Our target was a putative transcriptional regulator from Pseudomonadota, possibly just one domain of the full protein. Its site was a largely helical surface, with hydrophobic side chains lying among polar and charged ones, and against it we had a helical minibinder of 63 residues. Every structure and every outcome here came from computation, and none of the binding was tested in an experiment.

Target sequence: MSKPSVPWCSVSATVDVISGKWKPTILYYLKDQPRRFNELRRLTPYITQRMLTLQLRALENDGIISRTVLGQVPPSVEYAITDRGLTLAPLLDQMGDWGEAYVRRSEEGAAREDATAPTSTAGSAAPRS

Starting binder: SAEEEEDAAEGPGALGWLRRELRRLMRMARRAIAEAEDGEERERARSFLETVRRVYRAFFGAQ

Predicted structure:
């Protein structure tokens, strides 16, 4: 069972909770602009280069993204979401919102635990635990 | 790498990964609707379910 810990963007948090697959995270970064391979590497640092390559190939073969050669000196290739792939954009946006809400709830939960601790008054230095 | 091979074995154009993901998201959305304690949370979950269903139909609906 694959359980890669995906870092610190709201879509990645949602993907960890839901499926642990890399494709929604990659598509989230491609929905707004084309990106080159190394840029995607930097945006998804916990995905290995081999895994990223395989995911991009699968998405291209499914018609969800395209690969474009921009120039040959130096060679440059970028990936972009296709019109068919853009059908996913509203979903990717909502997954991002859910991931952000999840992170925010975790932060609020920690704050609430502090506020509801037996020592929510500043004067309580007495050990209670 | 086993996950890479599993994704590749789904075959091009079949979109098996997307179908599975969308079905999982529908189950989560239905659960969120059932568990919602106020109308705002319920309406947000319903909106999400509608989005997932719309995407599912766009990729897997009848021609």

In the starting model, the binder's second and third helices covered target residues including I18, L88, L91 and W98. A script chose the mutations, always in the binder. Each variant was built on and compared with the best design so far, which we call the reference.

## Variant 1: E41Y

We began in the binder's third helix, where E41 had no steady contact with the target. Predicted binding was essentially unchanged with E41Y. The tyrosine lay against target W98 and the binder shifted, but with no net benefit, so the starting design stayed the reference.

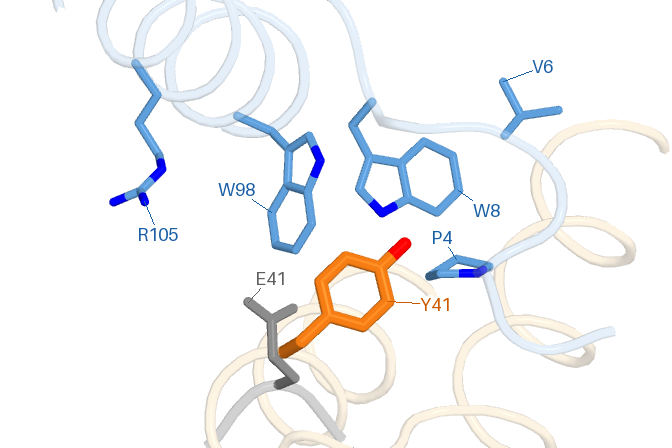
E41Y near target W98 and R105, with the old side chain in gray, the new one in orange and target residues in blue. Each close-up shows one of several predicted models, with close polar atoms joined by dashes; the description keeps to bonds found in a majority of the models.

## Variant 2: A14P and A58V

Binder A14, in a loop, grazed target D62, while A58, in the third helix, grazed R84 and T87. Together, A14P and A58V were predicted to be severely damaging, and no reliable binding mode emerged. Proline restricts the backbone and valine suits a helix less well than alanine, so either could have been responsible.

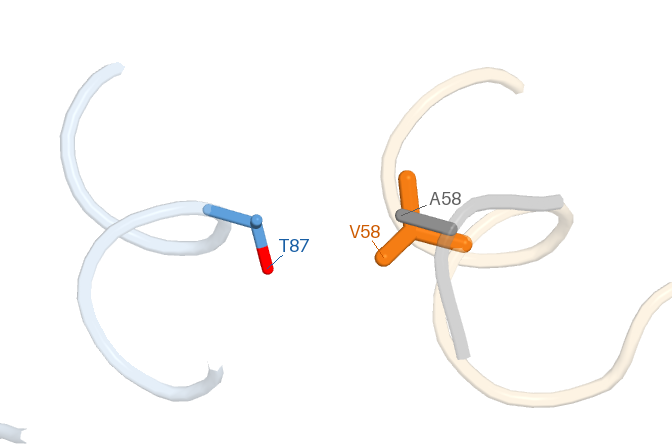
A58V beside target T87.

## Variant 3: F48Y

F48Y added a hydroxyl to a third-helix ring that nestled among target L91, Q94, M95 and W98. Predicted binding was weaker. The binder could no longer be placed with confidence, perhaps because this mostly nonpolar pocket offered the hydroxyl neither room nor a partner.

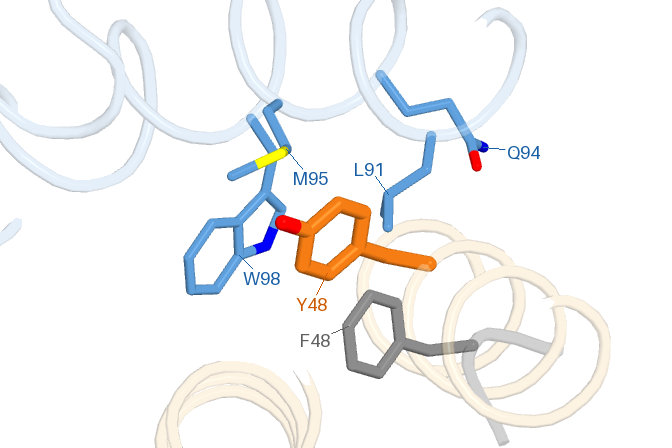
F48Y among target L91, Q94, M95 and W98.

## Variant 4: E37R and A45S

Neither binder E37, in the loop before the third helix, nor A45, within that helix, touched the target consistently. Combining E37R with A45S gave a large predicted gain and a new reference.

S45 hydrogen-bonded to target W98, and R37 formed a salt bridge with target E108, although it also lay against the like-charged R105. Elsewhere, binder M28 reached target W98 and Y102, and binder R24 bonded to the backbone of target V17. The broader interface probably helped, but we could not divide the credit between the mutations.

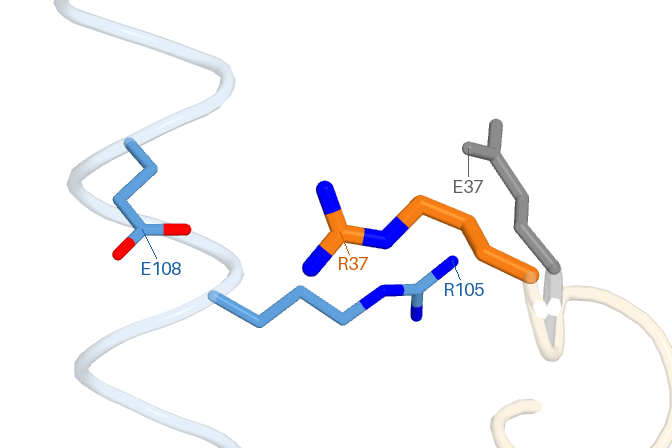
E37R near target R105 and E108, with the old binder laid onto the new pose.

## Variant 5: E21L

In the binder's second helix, E21 rested against target I18 and S19. E21L was expected to enhance affinity, and it joined the reference. The leucine only brushed target P24, so the benefit may have come less from new packing than from removing a charge that was costly to bury.

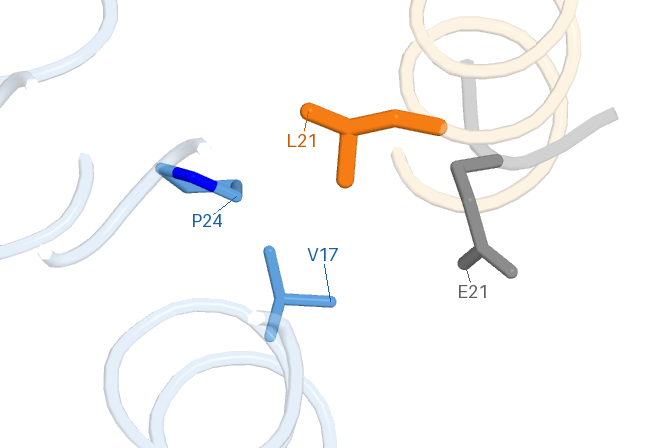
E21L near target V17 and P24, with the old binder laid onto the new pose.

## Variant 6: L18F and S45N

Binder L18, in the second helix, sat against target L88, and S45 held its hydrogen bond to W98. With L18F and S45N, predicted binding was much weaker. The asparagine kept that bond, and the phenylalanine reached both L88 and L91. However, binder L25, T51 and F59 lost target L91, P90 and T87, respectively. Perhaps the larger side chains, one or both, pried their neighbors away.

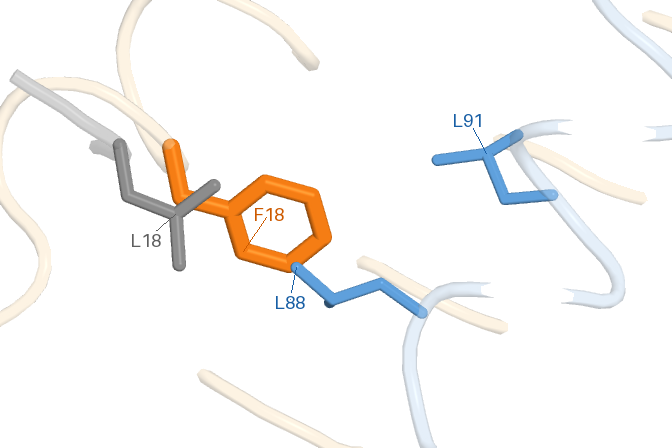
L18F beside target L88 and L91.

## Variant 7: L18V and R44K

Next, L18V shortened that same leucine on target L88, while R44K replaced a third-helix arginine lying on target A101. This variant was inferior by the score. The valine hardly reached L88, the lysine only skimmed W98, and the binder moved, bringing its W17 onto target P24 and L27. Those additions apparently did not repay the lost packing.

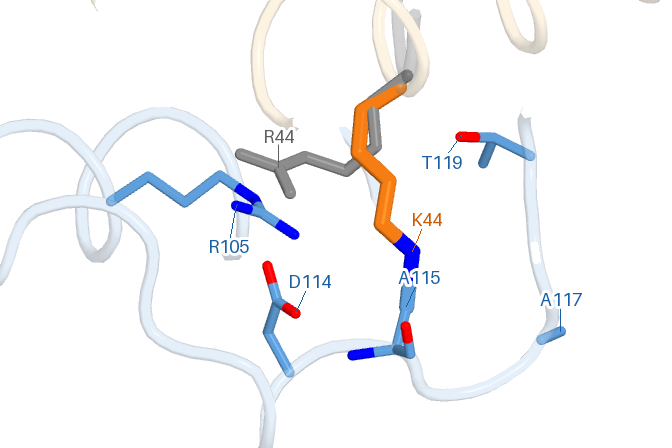
R44K with target R105, D114 and A115, the old binder laid onto the new pose.

## Variant 8: F48N and T51N

Binder F48 filled its pocket, and a turn away T51 touched target P90 and L91 and hydrogen-bonded to Q94. Introducing F48N and T51N was expected to reduce affinity sharply. Both asparagines made hydrogen bonds involving Q94, but their positions lost contact with P90, L91 and M95. The binder shifted, and its S45 let go of target W98. Polar bonds seemed a poor substitute for nonpolar coverage here.

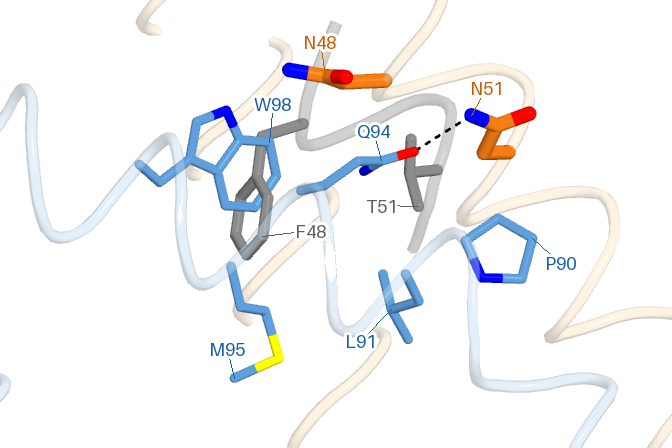
F48N and T51N facing target P90, L91, Q94, M95 and W98.

## Variant 9: E41A and V52A

By now, binder E41 formed a salt bridge with target R105, while V52, in the same helix, lightly touched L91. E41A and V52A were predicted to be tolerated, leaving the reference as it was. Each alanine just brushed the old partner. The salt bridge appeared dispensable, as exposed ones often are.

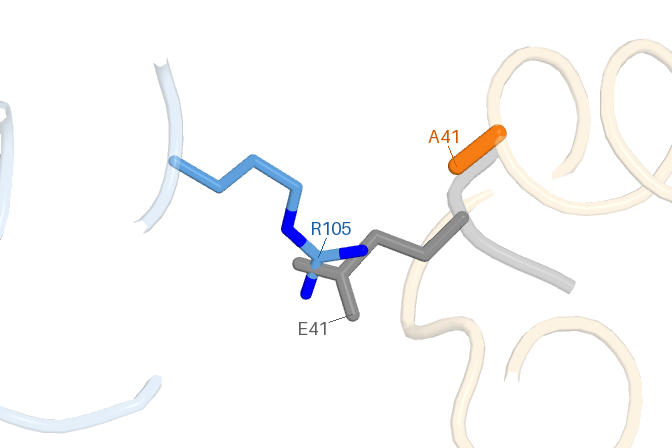
E41A opposite target R105.

## Variant 10: F59Q

Near the end of the third helix, binder F59 lay across target I64, R84, T87 and L88. F59Q brought a predicted loss. The glutamine offered only a hydrogen bond to T87, which probably could not make up for the ring's broad packing.

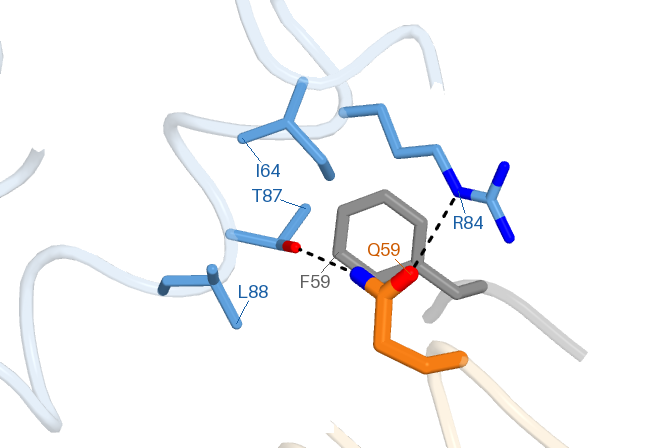
F59Q near target I64, R84, T87 and L88.

## Variant 11: A29L and F59Q

Here F59Q again replaced that ring, this time alongside A29L, at a second-helix alanine that grazed target W98. The pair was predicted to be advantageous and became the reference.

L29 settled against W98, and Q59 again bonded to T87. Target L91 gained binder L22 as a partner while losing L25, F48 and T51. Since F59Q alone had been unfavorable, the comparison pointed to A29L, most likely through better coverage of the tryptophan.

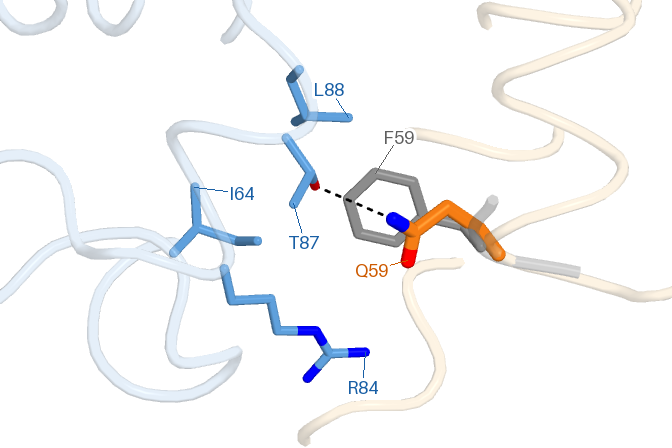
F59Q in this variant, with target I64, R84, T87 and L88.

## Variant 12: V55L and Q59Y

V55L enlarged a third-helix valine just within reach of target L88 and L91, and Q59Y replaced the glutamine bonded to T87. Predicted binding held level. L55 pressed on L91, while Y59 touched L88 and hydrogen-bonded to T87 and the backbone of R84. Binder F48 lost a contact with target T14, but the contacts did not really explain the lack of gain. We kept the reference.

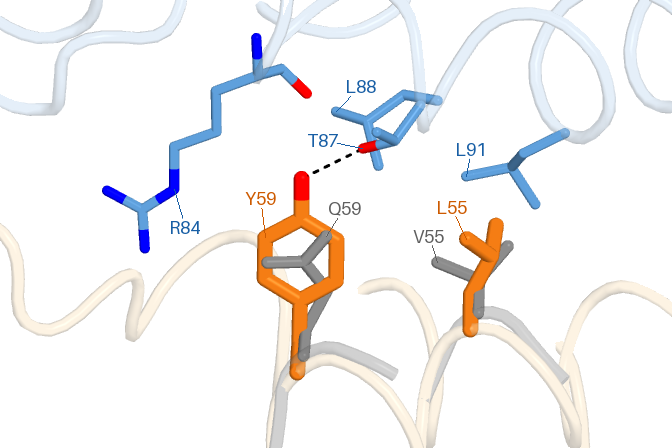
Q59Y and V55L near target R84, T87, L88 and L91.

## Variant 13: L29Q and E41K

Binder L29 covered target W98, and E41 paired with R105. L29Q with E41K was predicted to be damaging. The glutamine scarcely met W98, the lysine found no steady partner, and binder D38 also lost its salt bridge to R105. Because removing the charge at 41 had been tolerated, the likelier causes were poorer packing on W98, repulsion from R105, or both.

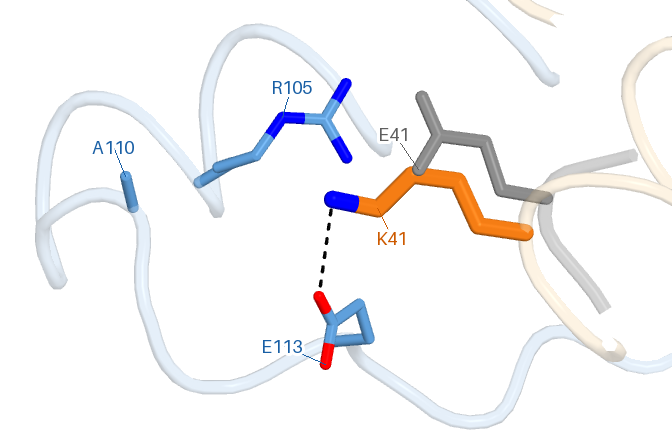
E41K near target R105, A110 and E113.

## Variant 14: L15M and F48L

Binder L15, in a loop, touched target D62, I64 and R84, and F48 now contacted T14, Q94, M95 and W98. L15M and F48L left expected affinity about the same, and the reference stood. The methionine kept D62 and I64, and the leucine kept Q94, M95 and W98. This suggested that position 48 needed nonpolar bulk, though not necessarily a ring.

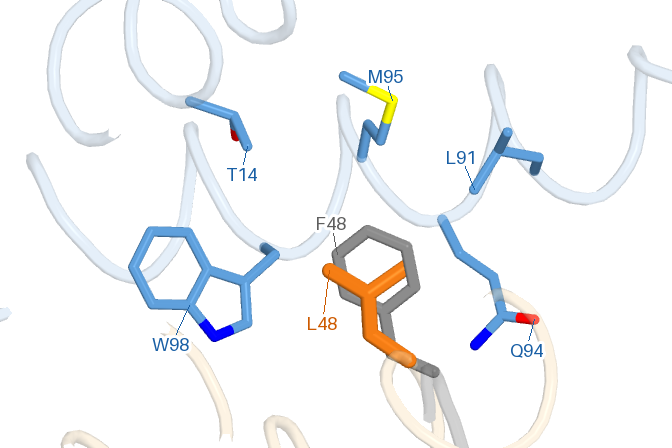
F48L among target T14, L91, Q94, M95 and W98.

## Variant 15: E41F and F48E

E41F replaced the binder's glutamate opposite target R105, and F48E replaced the ring beside M95 and W98. The result was a large predicted loss, with no trustworthy model of the complex. Tyrosine at 41 had been tolerated in the starting design, so burying a charge at 48 was the stronger suspect, although it was never tested alone.

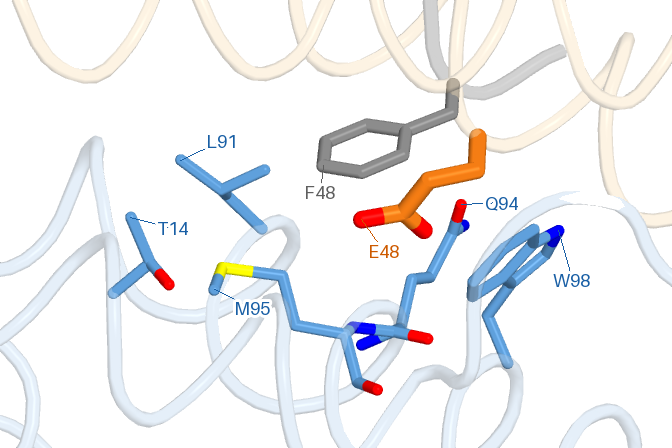
F48E among target T14, L91, Q94, M95 and W98.

## Variant 16: R24E

Binder R24, in the second helix, leaned on target I18 and hydrogen-bonded to the backbone of S19. R24E made no appreciable difference to predicted binding and was not kept. The glutamate had no lasting target contact, suggesting that the arginine's interactions contributed little.

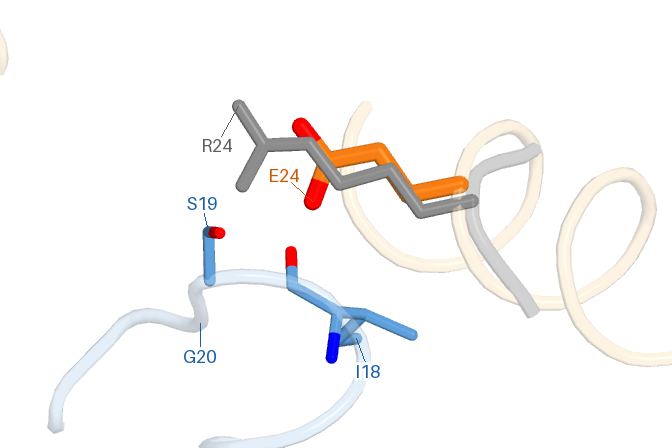
R24E near target I18, S19 and G20.

## What the predictions favor

The best design overall was variant 11, carrying E21L, A29L, E37R, A45S and F59Q. Its interface was modelled with confidence, and its predicted binding was much stronger than at the start.

Final binder: SAEEEEDAAEGPGALGWLRRLLRRLMRMLRRAIAEARDGEERERSRSFLETVRRVYRAQFGAQ

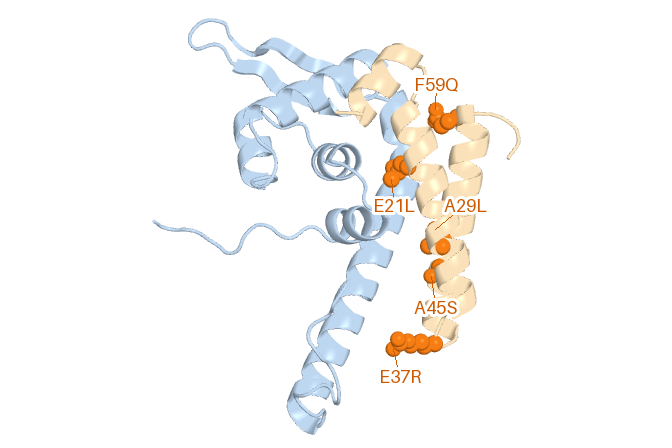
The whole final complex, with the target pale blue, the binder pale orange and the side chains that differ from the start as orange spheres.

For this target, the predictions favor nonpolar side chains of fitting size: phenylalanine or leucine at binder 48, against target M95 and W98; leucine at 29, also on W98; leucine at 21, near P24; and probably leucine at 18, on L88. At 59, phenylalanine beat glutamine in the only direct comparison, even though glutamine was carried forward.

Around that core, R37 and S45 were favored as a pair. Binder T51 kept its hydrogen bond to target Q94, and W17, never mutated, kept its bond to D62. Positions 24 and 41 looked more forgiving. The things to avoid, with the caution that most were tested in pairs, are polar or charged groups at 48, a polar residue at 29, a change of size at 18, and a positive charge at 41 facing target R105.